The target is the thiamine biosynthesis protein ThiS from Aquificaceae.

Target sequence: MRIKVNGEYFDFEKPINILELIEFFGVKLRPVGLAVAINEDIVPKSKYQETFVKDGDCVEIIELVGGG

Starting nanobody, numbered sequentially along the chain: QVQLVESGGGSVQAGGSLRLSCAASGQDIGDHPRGWFRQAPGKEREGVAALAPGYGATYYADSVKGRFTVSLDNAKNTVYLQMNSLKPEDTALYYCAAMEGPYGYINRPEEYAYWGQGTQVTVSA

Computed backbone of the complex, before any changes:
């Protein structure tokens, strides 16, 4: 499975949901200052664990620095 | 302390192959990510290939995907970069790197704590 994350391609041998994906990149789940979009559609934080990325997905992980 | 030693660099004609090795010694870094980076004269250091064994995850720069393969031999604490179909544009000093922790953007050099001294790869037309 190959996905694009913040403009760069990554390959994963196993299915990965959004919660696992942000953990992989060292991004902590938090109520403010974090957004994730798949193919330009923002995913609600309540859906992270049940939302799996698919081969060819474009993922944007958006963090607000200083707003922490 | 973790020490990384690269080997396997050299000169090769375009279309040829090389295999780089990077042996880790000192503290056990387990399944923390390992990466290969390169720097050509007058250019910034760039990520080439990386792997995170704990997630079964890999990264390849667009310019090398399909030609380069990164792998890890856990028993020897050695990461490899198999470079096939080499091009003159691949000429650079190649660095091995390892993260101090298990998480981070494996393609970004600023995420890496331990670095080797580099091995030169030269590809002639």
């Amino acid at each position: 499975m190959r996905i694009k994350v913040n403009g760069e391609y990554f390959d994963f041998e196993k299915p990965i949901n959004i919660l696992e994906l942000i953990e992989f990149f060292g991004v902590k789940l938090r109520p403010v200052g974090l957004a994730v979009a798949i193919n330009e559609d923002i995913v609600p934080k309540s859906k992270y664990q049940e939302t799996f990325v698919k081969d060819g997905d474009c993922v944007e992980i958006i963090e607000l620095v200083g707003g922490g | 302390q973790v020490q990384l030693v690269e080997s396997g660099g050299g000169s090769v004609q375009a279309g040829g192959s090389l295999r780089l090795s990077c042996a880790a010694s000192g503290q056990d870094i387990g399944d923390h990510p390992r990466g290969w980076f390169r720097q050509a004269p007058g250019k910034e250091r760039e990520g080439v290939a990386a792997l995170a064994p704990g997630y079964g995850a890999t990264y390849y720069a667009d310019s090398v995907k399909g030609r380069f393969t990164v792998s890890l031999d856990n028993a020897k604490n050695t990461v490899y970069l198999q470079m096939n179909s080499l091009k003159p544009e691949d000429t650079a000093l190649y660095y091995c790197a390892a993260m101090e922790g298990p998480y981070g953007y494996i393609n970004r050099p600023e995420e890496y704590a331990y670095w080797g001294q580099g091995t030169q790869v030269t590809v002639s037309a």

All structures and binding effects here come from computation, not measurement.

## Step 1: position 106

What happens when the binder's Ile106, in CDR3, changes to Thr? The replacement is predicted to destabilize the complex greatly. Ile106 rests against the target's Phe10 and Phe24, whereas the Thr variant cannot be placed reliably. A smaller, polar side chain probably covers these oily rings poorly. The starting design remains the baseline.

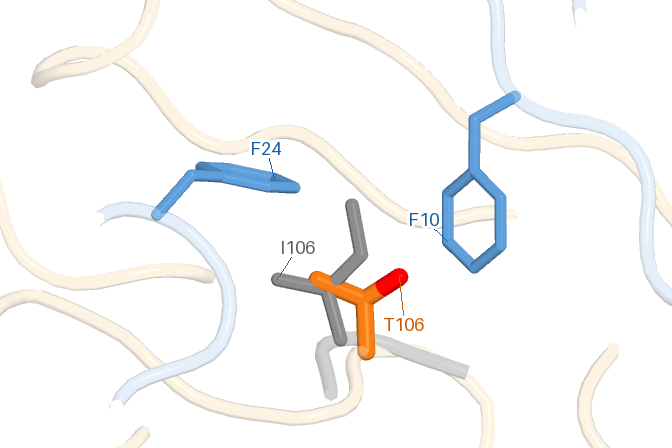
Ile106 to Thr, overlaid on the earlier pose, with the old side chain in gray, the new one in orange and the target's Phe10 and Phe24 in blue. Here and below, any dashes link polar atoms that lie close in one sampled model; some don't hold up in repeat predictions, and the text doesn't count them.

## Step 2: position 56

How does Gly56 to Ala, in the binder's CDR2, fare? The calculation favors it, and it becomes the baseline. Ala keeps the backbone hydrogen bond to the target's Glu13 and adds contact with neighboring Lys14. Its methyl group may also steady the loop.

Other contacts shift too, so the gain need not be purely local. The binder's Lys65 gains a salt bridge to the target's Asp11, and its Tyr105 a hydrogen bond to the target's Asn6. Meanwhile, the binder's Tyr59 and Asp62 lose touch with the target's Glu8 and Tyr9, respectively.

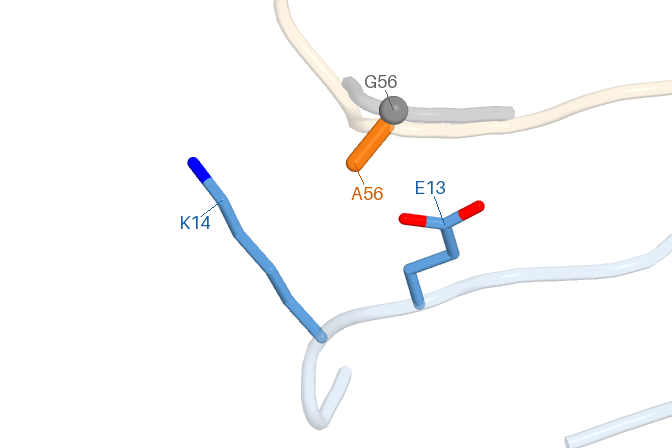
Gly56 to Ala, beside the target's Glu13 and Lys14.

## Step 3: position 107

What does Asn107 to Ile do in the binder's CDR3? The variant is far less likely to bind, by the model, and is dropped. In the baseline, Asn107 hydrogen-bonds to the target's Glu8 and touches Phe10. With Ile, no dependable pose emerges. Its branched hydrocarbon side chain cannot donate that bond and may fit badly beside a charged group.

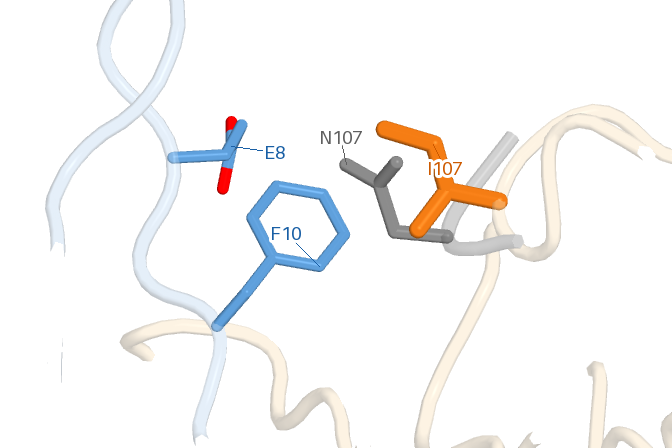
Asn107 to Ile, near the target's Glu8 and Phe10.

## Step 4: position 104

What is the effect of Gly104 to Asn, also in CDR3? The calculation strongly disfavors it, so Gly stays. The binder's Gly104 forms a backbone-to-backbone hydrogen bond with Phe24 in the target's helix, while the Asn variant's placement is uncertain. Such a close approach may leave no room for a side chain, or require a bend that glycine makes most easily.

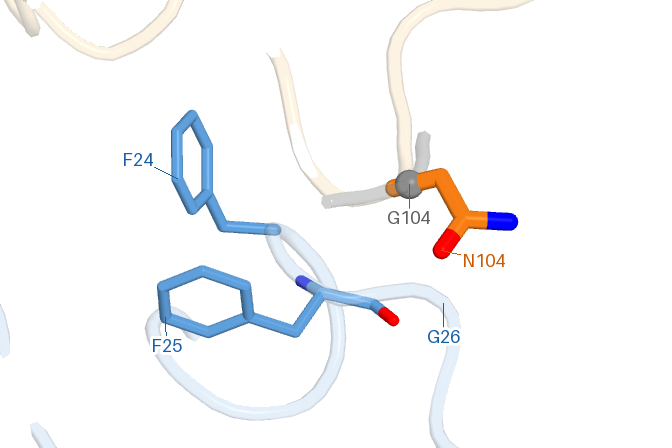
Gly104 to Asn, with the target's Phe24, Phe25 and Gly26.

## Step 5: position 107

How does the binder respond to Asn107 to Pro? A large destabilization of the complex is predicted, and the baseline stands. Asn's contacts with the target's Glu8 and Phe10 give way to an unresolved binding arrangement. Like Ile, Pro has no side-chain hydrogen-bond donor, which suggests that polarity matters here. Its ring may also distort the loop.

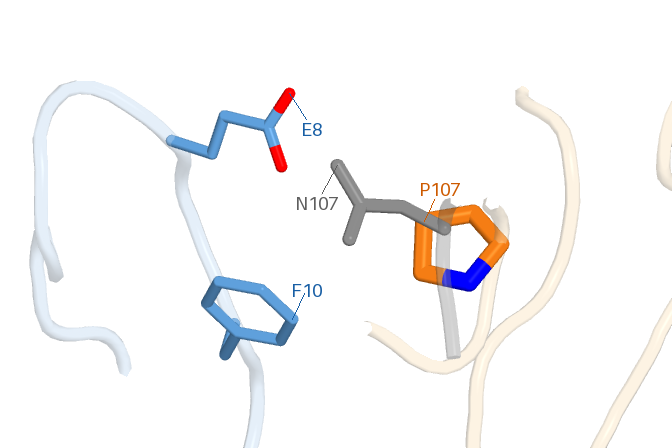
Asn107 to Pro, near the target's Glu8 and Phe10.

## Step 6: position 103

What follows from Tyr103 to Leu in the binder's CDR3? The variant is about as likely to bind as the baseline, by the model, and is not adopted. Leu touches the target's Glu23 and Phe24 just as Tyr does, so an aromatic ring seems dispensable. Elsewhere, the binder's Tyr59 regains its contact and hydrogen bond with the target's Glu8. The binder's Ala56 and Tyr105 lose their links to the target's Lys14 and Asn6, respectively.

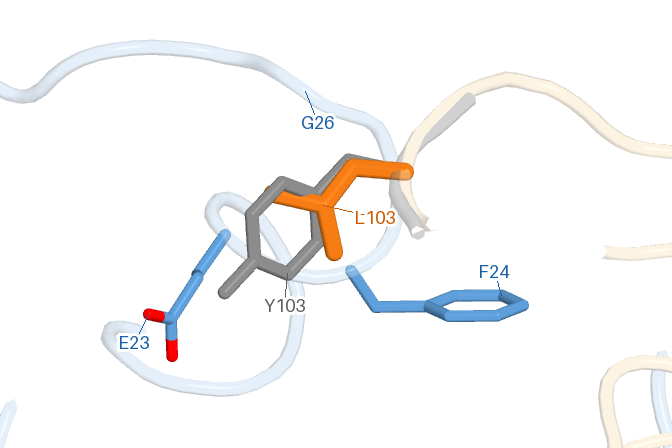
Tyr103 to Leu, alongside the target's Glu23, Phe24 and Gly26.

## Step 7: position 103

And what of Tyr103 to Trp? This replacement is disfavored by the calculation, and Tyr is kept. The binder's Tyr103 lies against the target's Glu23 and Phe24, but the model finds no trustworthy pose with Trp. Since the smaller Leu is tolerated, the double ring may be too bulky for this spot on the helix.

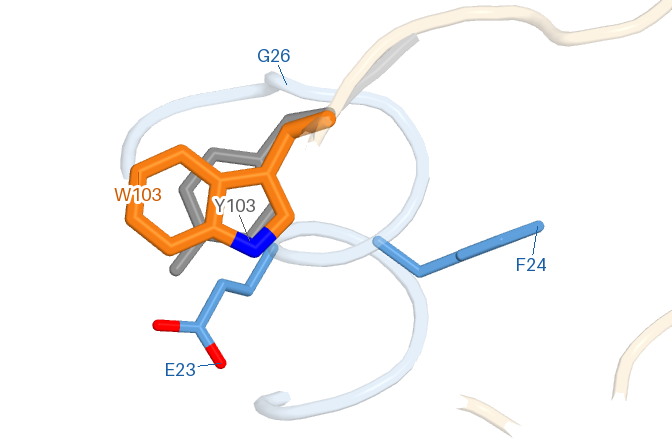
Tyr103 to Trp, alongside the target's Glu23, Phe24 and Gly26.

## Step 8: position 59

How does Tyr59 to Met, in the binder's CDR2, turn out? It is predicted to destabilize the complex severely and is discarded. Tyr59 lies against Phe10 on a strand of the target, whereas the Met variant has no well-defined pose. A flexible chain may be a poor substitute for a rigid, flat ring against another aromatic group.

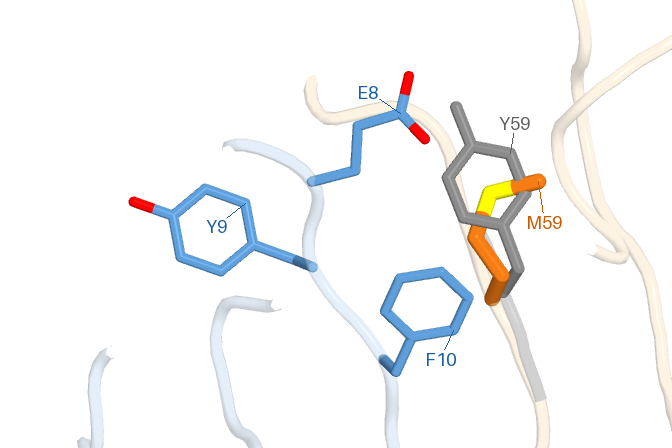
Tyr59 to Met, by the target's Glu8, Tyr9 and Phe10.

## Step 9: position 59

What does the calculation make of Tyr59 to Leu? It disfavors the replacement heavily, leaving the baseline unchanged. Again, the binder's ring contact with the target's Phe10 is exchanged for an uncertain placement. Leu and Met are both hydrophobic, so oiliness alone appears insufficient. Tyr's flat shape or its polar hydroxyl may be what they lack.

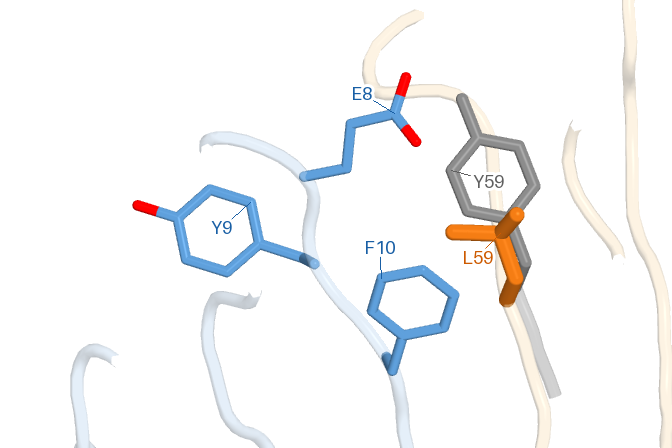
Tyr59 to Leu, by the target's Glu8, Tyr9 and Phe10.

## Step 10: position 59

Where does Tyr59 to His leave the binder? It is less likely to bind, by the model, though the setback is milder than with Met or Leu. His retains contact with the target's Phe10 and adds a hydrogen bond to Glu8. A ring with a polar group seems to preserve the arrangement, but this smaller one may cover Phe10 less well. Tyr stays, despite the extra bond His offers.

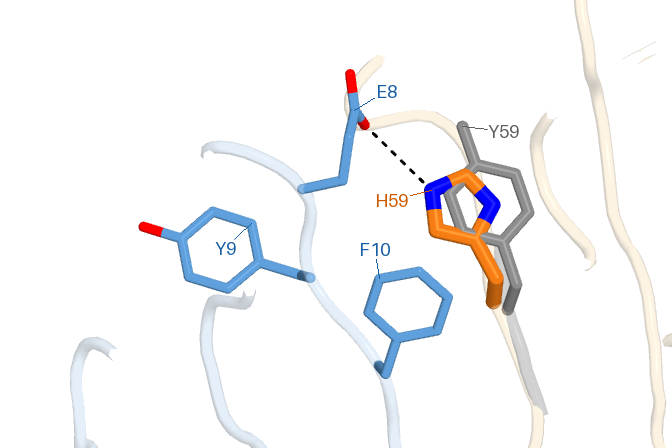
Tyr59 to His, by the target's Glu8, Tyr9 and Phe10.

## Step 11: position 105

What comes of Tyr105 to Val in the binder's CDR3? The complex is predicted to be greatly destabilized, and the replacement is set aside. Tyr105 touches the target's Phe25 and hydrogen-bonds to Asn6, while the Val variant cannot be positioned with confidence. Val is probably too short to span this part of the surface and offers no ring to meet Phe25.

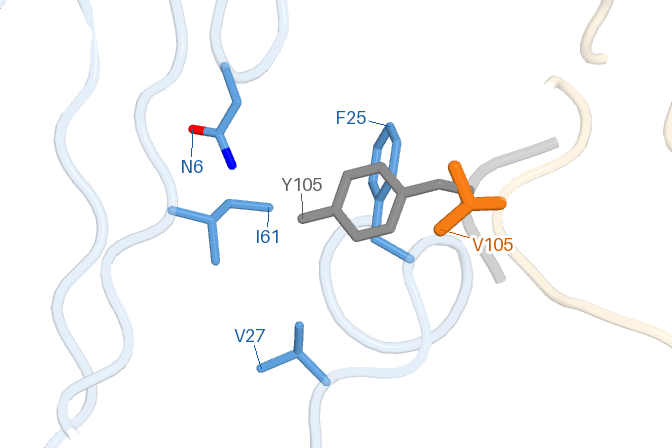
Tyr105 to Val, with the target's Asn6, Phe25, Val27 and Ile61.

## Step 12: position 55

How is Tyr55 to Ile, in the binder's CDR2, received? By the model, binding becomes much less likely, so the baseline holds. Tyr55 hydrogen-bonds to the target's Glu23 and leans on Phe24, but the Ile variant yields no reliable complex. Tyr plausibly suits these helix neighbors by offering a hydroxyl to the acid and a ring to the aromatic group. Ile removes both features at once.

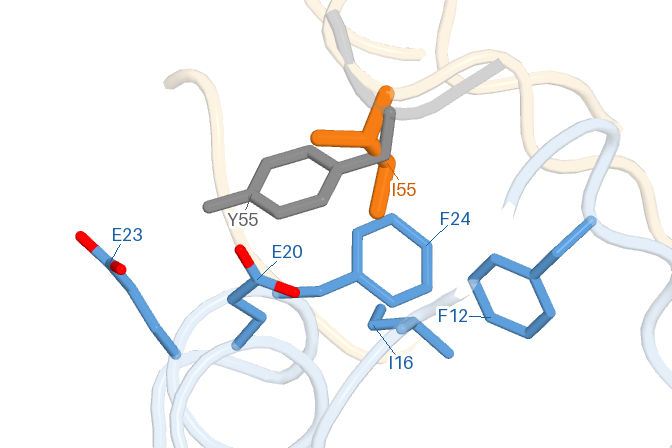
Tyr55 to Ile, with the target's Phe12, Ile16, Glu20, Glu23 and Phe24.

## Step 13: position 57

What results from Ala57 to Leu, also in CDR2? The replacement is strongly disfavored by the calculation and is not carried forward. The binder's Ala57 nestles against the target's Phe12 and Phe24, and with Leu the pose becomes doubtful. A methyl group may already fill the space. Anything much larger could push the adjacent binder residues away from their backbone hydrogen bonds with the target.

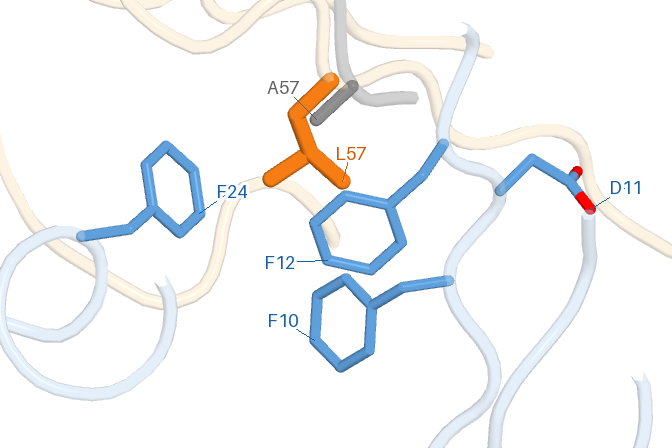
Ala57 to Leu, among the target's Phe10, Asp11, Phe12 and Phe24.

## Step 14: position 105

How does the complex respond to the binder's Tyr105 to Trp? This replacement is predicted to stabilize it greatly and joins Ala56 in the new baseline. Tyr's hydrogen bond to the target's Asn6 disappears, but Trp lies against that residue, keeps contact with Phe25 and reaches Val5 and Phe10. The broad double ring appears to cover a largely hydrophobic patch between strand and helix, more than repaying the lost bond.

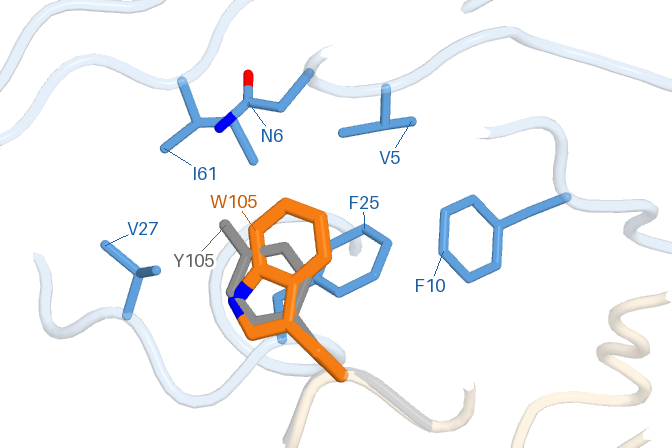
Tyr105 to Trp, with the target's Val5, Asn6, Phe10 and Phe25.

## Step 15: position 105

What happens with Trp105 to Leu? The binder becomes far less likely to bind, by the model, and Trp is retained. Trp's spread across the target's Val5, Asn6, Phe10 and Phe25 gives way to a pose that cannot be trusted. Together with the Val result, this suggests that the patch calls for a wide, flat surface that a branched aliphatic side chain cannot provide.

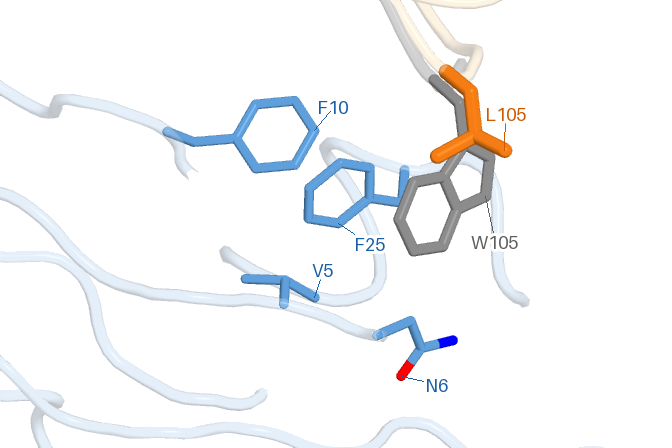
Trp105 to Leu, superimposed on the earlier pose, with the target's Val5, Asn6, Phe10 and Phe25.

## Step 16: position 103

What is the outcome of Tyr103 to His in the binder? The calculation favors it, and His103 enters the baseline alongside Ala56 and Trp105. His touches the same target residues as Tyr, Glu23 and Phe24, so the contacts do not explain the gain. A compact, polar ring may sit more comfortably beside the acidic Glu23, although no new hydrogen bond or salt bridge appears.

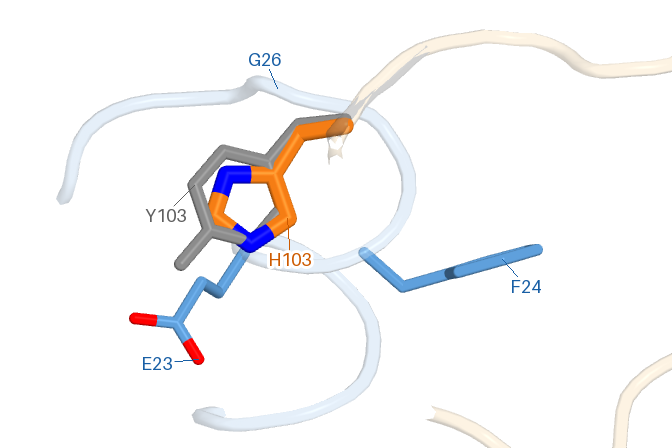
Tyr103 to His, alongside the target's Glu23, Phe24 and Gly26.

## Step 17: position 103

How does the binder's His103 to Trp compare with this baseline? It is predicted to destabilize the complex substantially, so His stays. Trp keeps the contacts with the target's Glu23 and Phe24 and extends to Gly26. Touching more of the target is therefore no guarantee of improvement. As in step 7, the large ring may be awkward to accommodate at the end of the helix.

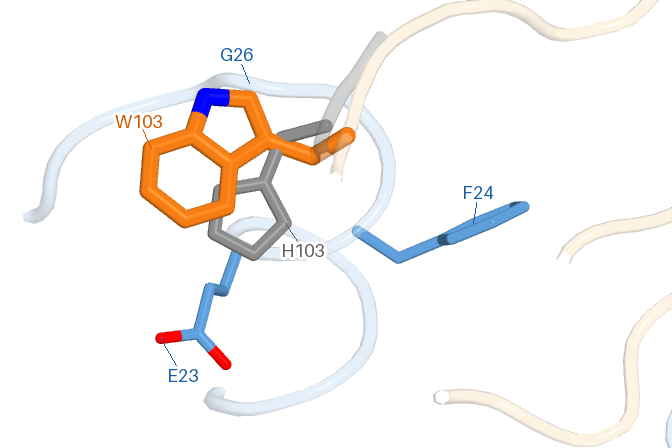
His103 to Trp, alongside the target's Glu23, Phe24 and Gly26.

## Step 18: position 105

What does Trp105 to Phe do to the binder? The variant is less likely to bind, by the model, and is not kept. Phe still meets the target's Phe25 but loses Val5, Asn6 and Phe10. The binder's Tyr59 regains a hydrogen bond to the target's Glu8, which does not make up the difference. A single ring seems enough to hold a pose but too small to cover the patch.

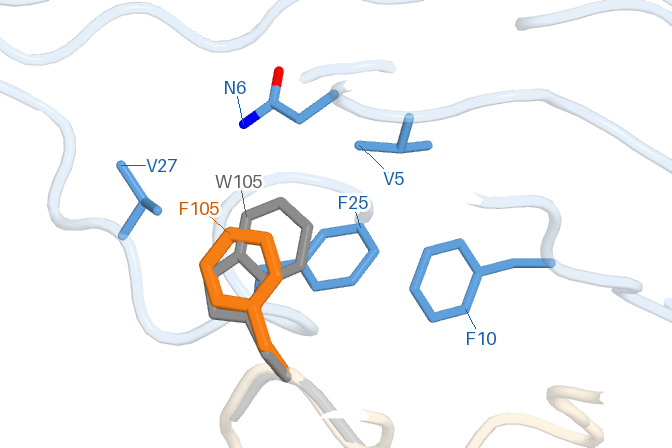
Trp105 to Phe, with the target's Val5, Asn6, Phe10, Phe25 and Val27.

## What the predictions favor

The best design overall carries Gly56 to Ala, Tyr105 to Trp and Tyr103 to His. It is far more likely to bind than the starting nanobody, by the model, and its interface is predicted with confidence.

Final sequence: QVQLVESGGGSVQAGGSLRLSCAASGQDIGDHPRGWFRQAPGKEREGVAALAPGYAATYYADSVKGRFTVSLDNAKNTVYLQMNSLKPEDTALYYCAAMEGPHGWINRPEEYAYWGQGTQVTVSA

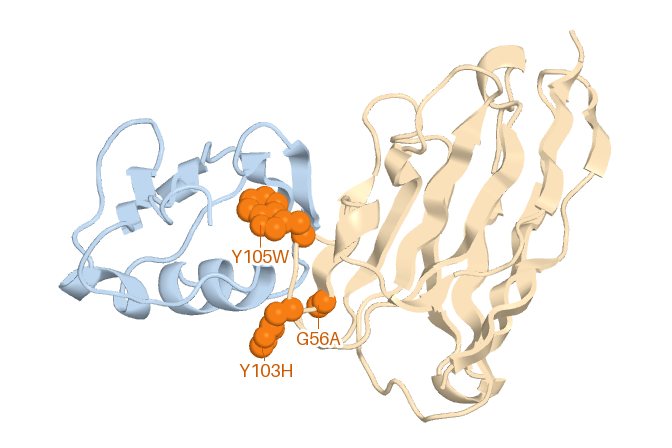
The whole final complex, with the target in pale blue, the binder in pale orange and the side chains that differ from the start as orange spheres.

The modelled interface centers on the target's Phe10, Phe12, Phe24 and Phe25. Backbone hydrogen bonds frame this aromatic surface, joining the binder's Ala56, Thr58 and Gly104 to the target's Glu13, Asp11 and Phe24, respectively. The binder's framework residues Asp62 and Lys65 add salt bridges to the target's Arg2 and Asp11, though neither position is tested.

On the binder, the predictions favor a broad aromatic Trp at 105, hydrophobic Ile at 106, Tyr rings at 55 and 59, polar Asn at 107 and compact His at 103. Where the chains approach closely, they favor small residues: Ala at 56 and 57, and Gly at 104.

They argue against aliphatic replacements at 55, 59, 105 and 107, a small polar residue at 106, and added bulk at 57, 103 or 104. By the model, this target rewards close-fitting coverage of its aromatic surface more than an extra hydrogen bond at the rim.